The site on FAD synthase posed a mixed chemical problem: a binder had to cover exposed nonpolar side chains while accommodating the backbone polar groups and basic residues between them. No experimental measurements entered this work, and all structures and effects on binding were computational predictions.

Target sequence: MDQKKTKVLMFGTFDILHPGHIKIFSEAAKLGDELYVVVARDATVEKVKGRKTHYDEQTRLMHIRAVTCITKVMLGSLDDKYAILDIVKPDIIALGYDQKFFIDKLEEELVKRNLKTKIIHLGPYKPQIYKSSKIRAKLDSNA

Starting minibinder, 64 residues: QEKFESPEEKMLNLMAIQNLEKDYPKEYKKIYKASEKDSDEAQKLMQKLSKKAYFKLLEAWRSQ

Predicted complex (target, then binder):
């Protein structure tokens, strides 16, 4: 008997990737069978944060395409940021740290669409857990 | 679905992703061009390249 696949949805800018992003993607993927990731548009980030990203949206999209635990990645909508809820119909929305822009009306929009999506808050990024400098030094010493 | 069991493995995966264009410029360019026509196919190709890059770094790391 085939089981219905559990769809997990995550949002973010994902500008310069760091170990916290890899950790959160892995955690989100473990919550279900498929992980969908929405990458914020350049215009959206500039409007919300008042500054430009380091990488443009096409480059950020390509970086996320390389993450193997992600089933599908897409750019966000410029018109209705919640339009993705109709496309994916997620079972779980995994929220990282500081996602206030998307969270603001999220529960209202889920009710409006009659979606019984669970919202799960993943833990905050902790950049001090392991340092890349040791790995880089070890690999570079073999060059 | 891939699992990254240790902090080192997570960092190696990140290094693989961040260096794809530098380390695999021809493949990267082909995938970028493919993405203009088929985003799903481009993601499959990019994930395959990312796995190749990751396992190469992992092998080097474990051989020390």
């Amino acid at each position: 008997m085939d089981q219905k696949k559990t769809k997990v949805l995550m949002f973010g800018t994902f500008d310069i990737l760091h170990p916290g992003h890899i950790k959160i993607f892995s955690e989100a993927a473990k919550l279900g069978d498929e992980l969908y990731v929405v990458v914020a548009r350049d215009a959206t980030v500039e409007k919300v944060k008042g500054r430009k990203t380091h990488y443009d949206e096409q480059t950020r999209l390509m970086h996320i395409r390389a993450v193997t635990c992600i089933t599908k990645v897409m750019l966000g909508s410029l018109d209705d940021k919640y339009a993705i809820l109709d496309i994916v119909k997620p079972d779980i929305i995994a929220l990282g740290y500081d996602q206030k822009f998307f969270i603001d009306k999220l529960e209202e929009e889920l009710v409006k669409r009659n979606l019984k999506t669970k919202i799960i808050h993943l833990g905050p990024y902790k950049p001090q857990i392991y340092k890349s400098s040791k790995i880089r030094a070890k690999l570079d010493s073999n060059a | 679905q891939e699992k990254f069991e240790s902090p080192e493995e997570k960092m190696l995966n990140l290094m693989a992703i961040q260096n794809l264009e530098k380390d695999y410029p021809k493949e990267y360019k082909k995938i970028y061009k493919a993405s203009e026509k088929d985003s799903d196919e481009a993601q499959k190709l990019m994930q395959k390249l990312s796995k190749k890059a990751y396992f190469k770094l992992l092998e080097a790391w474990r051989s020390q």

Binder helix 1 lay against target L17, H18, P19, I22 and I135, and helix 2 covered target M62. Helix 3 ran along target R65 to V73, with its far end near K138. Each step altered the baseline, the best design up to that point.

Step 1, Q1→L/S35→L, was predicted to impair binding severely. The binder's first residue lost its contact with target C69, while L35 in helix 2 pressed against target M62 and R65, which serine had only grazed. Hydrogen bonds from binder S39 to target R65 and from binder Q43 to the target V73 backbone disappeared. The added bulk may have disturbed this polar network, although the two changes were not separated.

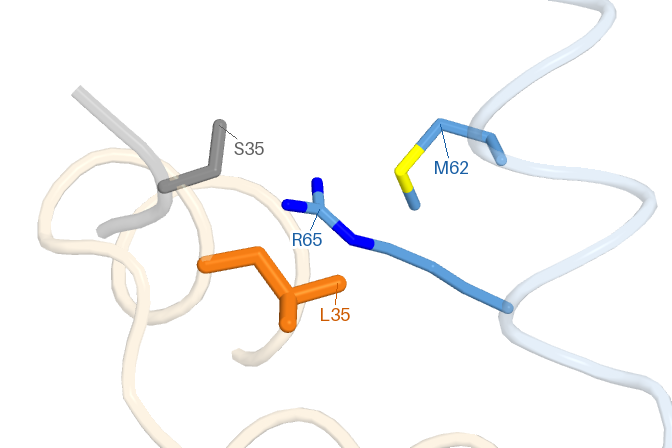
Binder S35→L beside target M62 and R65, with the old side chain in gray, the new one in orange and target residues in blue. Throughout, dashed lines are the polar contacts of just the one model drawn; the description keeps to bonds found in a majority of the models.

In step 2, Y28→F was expected to reduce affinity. The helix 2 ring still rested on target M62 without its hydroxyl, but binder S39 and S50 lost their hydrogen bonds to target R65 and the A66 backbone, respectively. The cost may therefore have been indirect, and new contacts elsewhere apparently did not offset it.

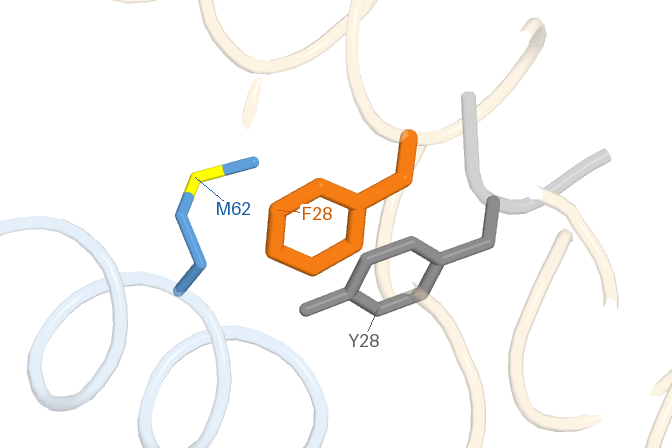
Binder Y28→F beside target M62.

Step 3 introduced I17→H, which was predicted to be highly damaging. The helix 1 isoleucine had lain against target A66 and V67, whereas the variant could not be placed reliably. A polar imidazole plausibly suited this small aliphatic patch poorly.

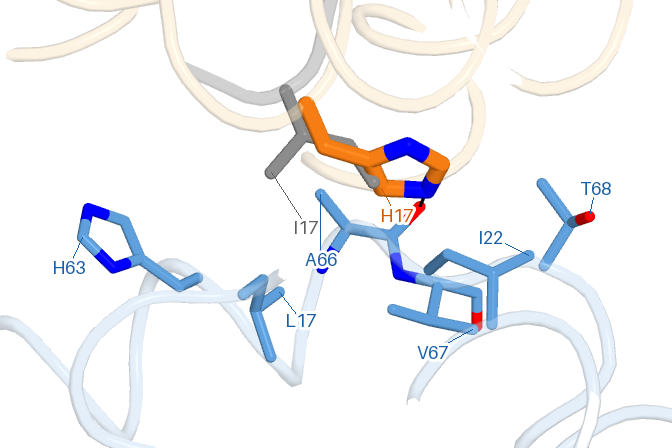
Binder I17→H with target L17, I22, H63, A66, V67 and T68.

I17→N/S35→L, in step 4, was predicted to be strongly deleterious, and the binding geometry was again uncertain. Asparagine, like histidine, put a polar group where hydrocarbon had met target A66 and V67. Binder L35 had also featured in step 1, however, so either change could have contributed.

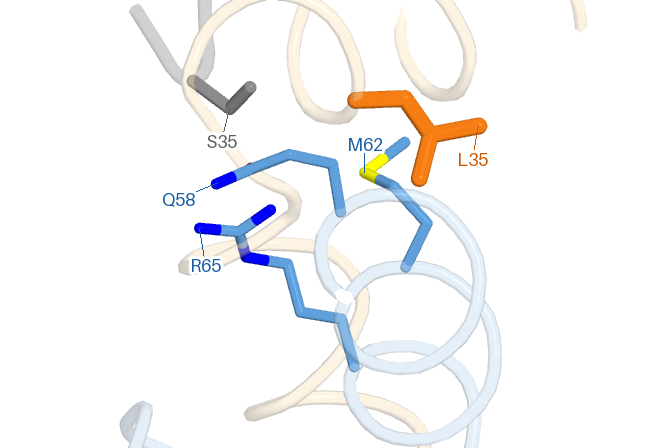
Binder S35→L with target Q58, M62 and R65, the variant superimposed on the baseline pose.

At step 5, N13→I was predicted to be neutral. Isoleucine in helix 1 settled against target I22, which asparagine had scarcely reached, and binder F4 joined it there. Loss of the hydrogen bond between binder S39 and target R65 may have cancelled the extra nonpolar contact. The starting design remained the baseline.

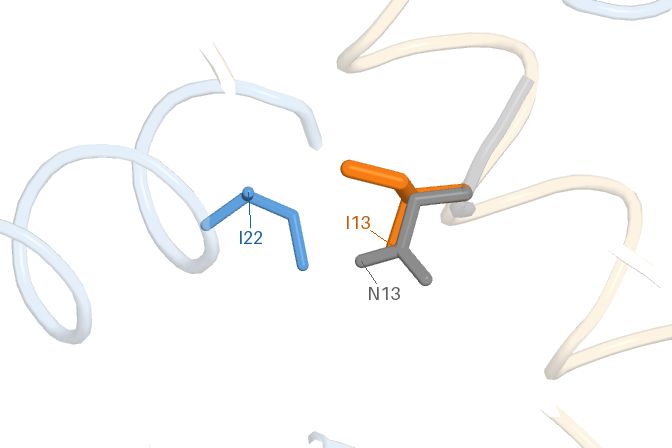
Binder N13→I beside target I22.

Step 6, Q43→R, was predicted to improve binding. The helix 3 glutamine had hydrogen-bonded to the backbone of target I70, T71 and V73. Arginine kept only the T71 bond and lay along target R65 and T71. Elsewhere, binder Q18 gained contact with target L17 and H63, and binder Q47 with target A66, suggesting that better overall seating outweighed the lost interactions. R43 was carried forward.

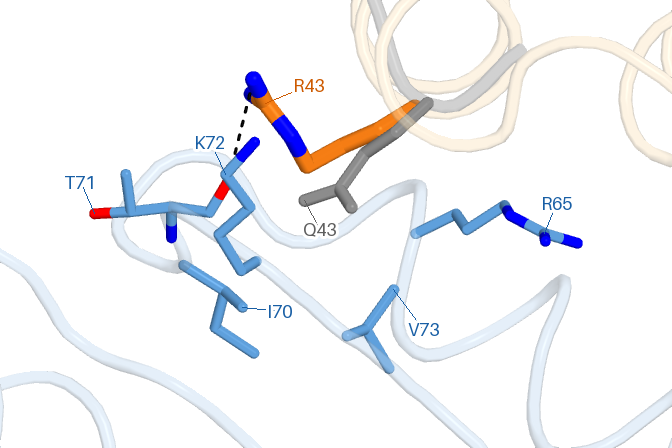
Binder Q43→R with target R65, I70, T71, K72 and V73.

In step 7, E2→L/I31→A was expected to enhance affinity. In the binder's N-terminal loop, glutamate had lacked a stable partner, whereas leucine reached target T68, whose methyl group offers a small nonpolar surface. Alanine in helix 2 largely withdrew from target M62. The new leucine contact seemed the likelier source of the gain, but this step alone could not establish that. Both changes entered the baseline.

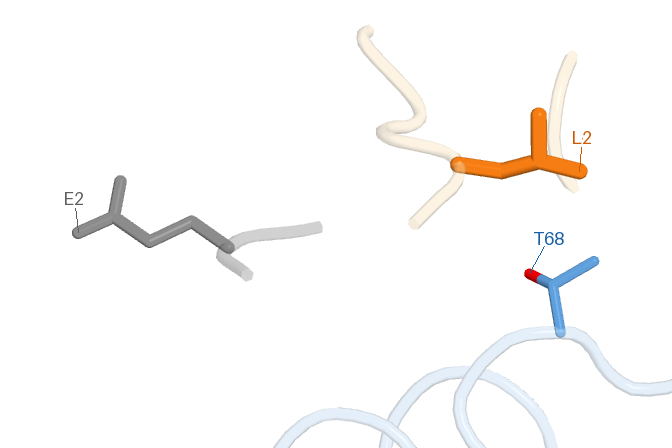
Binder E2→L beside target T68, the previous binder superimposed on the new pose.

M46→W, in step 8, was predicted to impair binding greatly. The helix 3 methionine had fitted among target M62, R65 and A66, and no dependable arrangement emerged with tryptophan. A rigid indole was probably too large for a space that had held a flexible, unbranched chain.

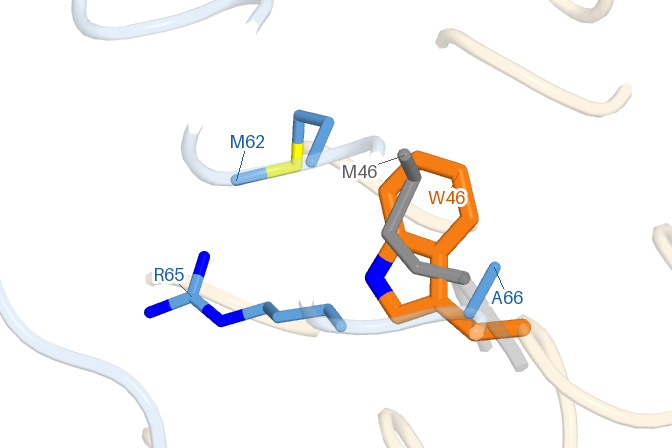
Binder M46→W with target M62, R65 and A66.

Step 9 brought M11→N, which was predicted to be deleterious. Methionine had extended from helix 1 across target P19, S132 and I135, but asparagine retained only I135. The shorter, polar side chain appeared unable to bridge these largely nonpolar surfaces.

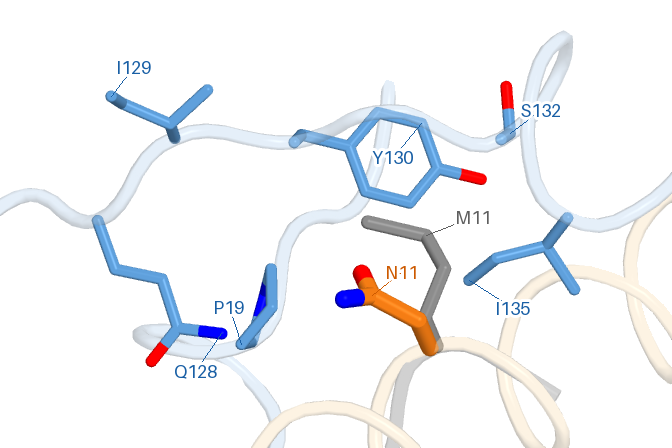
Binder M11→N with target P19, Q128, I129, Y130, S132 and I135.

At step 10, L14→F/Q64→K was expected to reduce affinity. Phenylalanine in helix 1 kept target L17, H18 and I22, lost P19 and reached H21 and F25. The binder's terminal lysine added hydrogen bonds to target S141 and the K138 backbone. These added contacts did not explain the decline; the ring may have crowded its site, but neither change was tested alone.

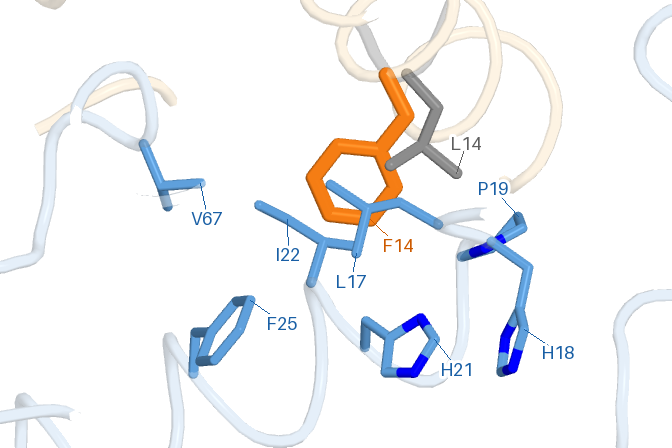
Binder L14→F with target L17, H18, P19, H21, I22, F25 and V67.

S63→T, in step 11, was predicted to be tolerated. Neither residue engaged the target persistently from the end of helix 3, so the extra methyl group presumably had little to act on. Serine was retained.

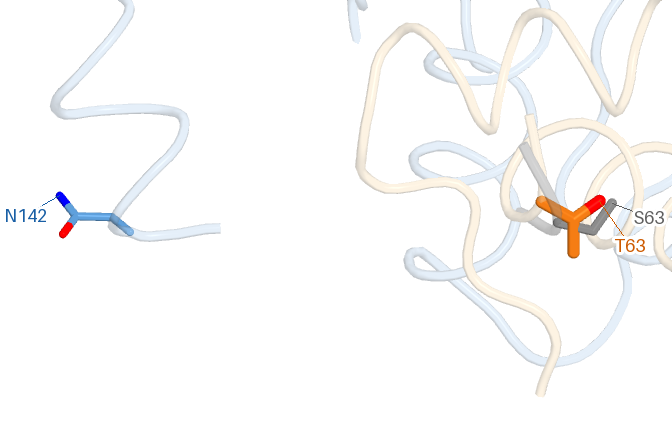
Binder S63→T with target N142.

Step 12, K10→G/N19→M, was predicted to be damaging. Glycine gave up the lysine's contact with target P19 and most of that with I22, while methionine only brushed target R136. The binder shifted, and its Q18 no longer nestled against target L17 and H63. Glycine may also have loosened helix 1, although its effect could not be separated from that of methionine.

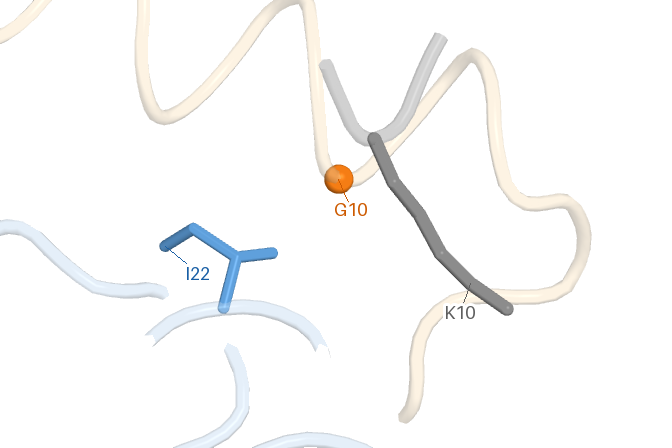
Binder K10→G beside target I22, the previous binder superimposed on the new pose.

In step 13, W61→Y was expected to leave affinity essentially unchanged. Tyrosine, late in helix 3, covered target I135, K138 and L139 just as tryptophan had, suggesting that a smaller aromatic ring sufficed. The baseline kept W61.

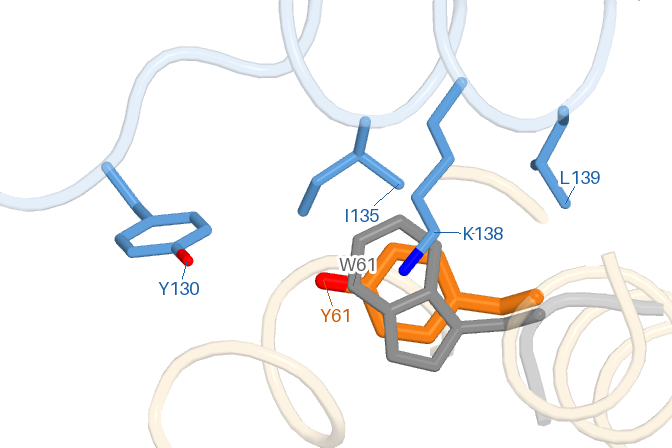
Binder W61→Y with target Y130, I135, K138 and L139.

S50→M, at step 14, was predicted to be severely damaging. Methionine still touched target A66 but could not reproduce the serine hydroxyl's hydrogen bond to its backbone. The binder moved, its K10 and M11 left target P19, and its K22 approached the similarly charged target R136. A small polar residue appeared to let helix 3 sit close to the target.

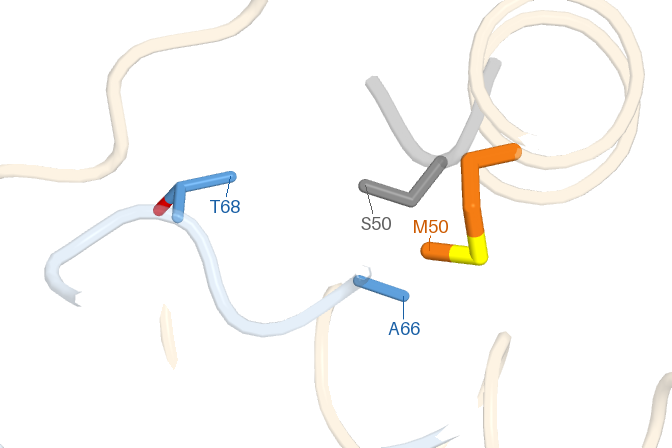
Binder S50→M with target A66 and T68.

Step 15 introduced L14→A, which was predicted to be advantageous. Alanine kept contact with target L17 and H18 while relinquishing P19 and I22. In exchange, binder I17 reached target L17 and binder Q18 reached target I16. Less bulk may have let helix 1 settle against this target loop, a reading consistent with the phenylalanine variant. A14 joined the baseline.

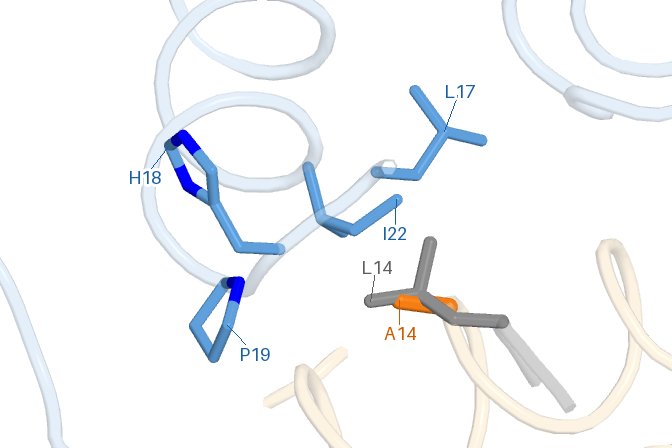
Binder L14→A with target L17, H18, P19 and I22.

The reversion A31→I, in step 16, was predicted to be neutral. Isoleucine recovered its contact with target M62 and binder Y32 met target Q58, but binder A42 lost target R65. This indifference pointed to E2→L as the useful change in step 7, albeit in a slightly different background. A31 stayed.

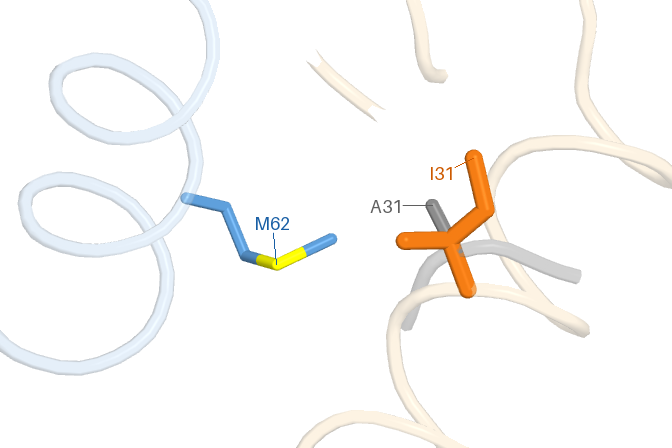
Binder A31→I beside target M62.

At step 17, K10→M was predicted to be tolerated, without a gain. Both side chains lay across target P19, I22 and K23, implying that the lysine's hydrocarbon stem mattered more than its charge. K10 was retained.

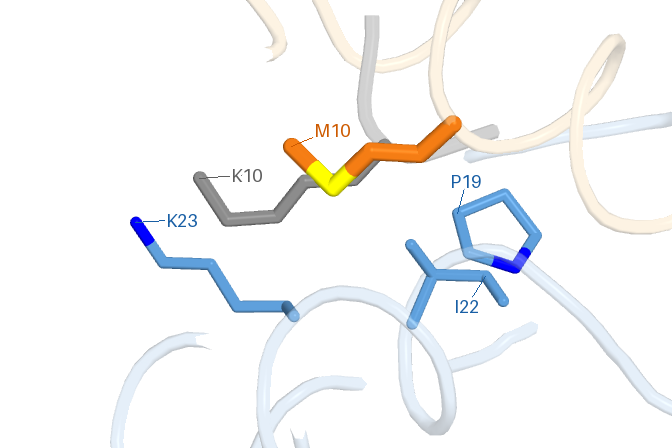
Binder K10→M with target P19, I22 and K23.

Step 18, A42→L/Q47→L, was expected to reduce affinity sharply. In helix 3, L42 touched target R65 as alanine had, while L47 lost the glutamine's hydrogen bonds to the backbone of target V67 and I70. Binder S39 also lost its bond to target R65. Unsatisfied backbone groups were a plausible cause, though crowding by binder L42 could not be excluded.

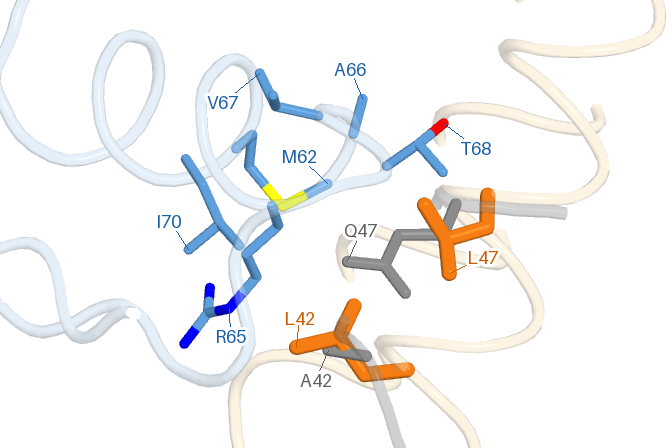
Binder A42→L/Q47→L with target M62, R65, A66, V67, T68 and I70.

The best design of the series was that of step 15, carrying E2→L/L14→A/I31→A/Q43→R. It was predicted to bind far better than the start, and its interface was modelled with confidence.

Final sequence: QLKFESPEEKMLNAMAIQNLEKDYPKEYKKAYKASEKDSDEARKLMQKLSKKAYFKLLEAWRSQ

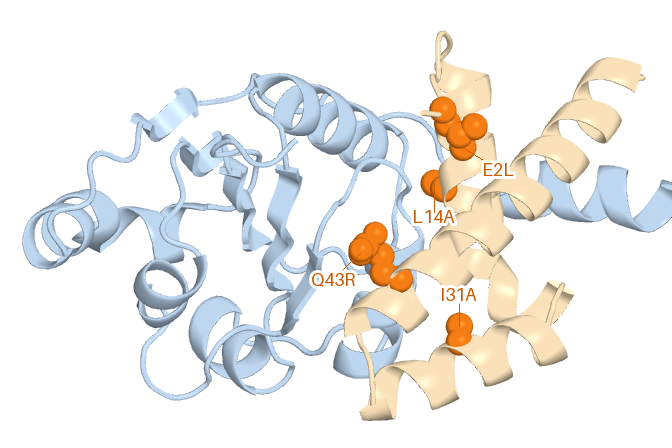
The whole final complex, with the target in pale blue, the binder in pale orange and side chains that differ from the start as orange spheres.

Overall, the predictions favored nonpolar side chains sized to their sites: binder M11 across target P19 and I135, binder I17 against target A66 and V67, and a flexible binder M46 among target M62, R65 and A66. Alanine was preferred at binder position 14, beside target L17 and H18, and binder L2 probably helped at target T68. The binder accepted lysine or methionine at position 10, alanine or isoleucine at 31, and tryptophan or tyrosine at 61.

Along helix 3, the favored designs offered polar partners to the target backbone, with binder R43 bonding to target T71, binder Q47 to target V67 and I70, and binder S50 to target A66. Tyrosine was preferred to phenylalanine at binder position 28, over target M62. The predictions argued against polar replacements at binder positions 11 and 17 and against added bulk at 46 and 50. With less certainty, because the evidence came from paired changes, they also disfavored glycine at 10, phenylalanine at 14 and leucine at 35 or 47.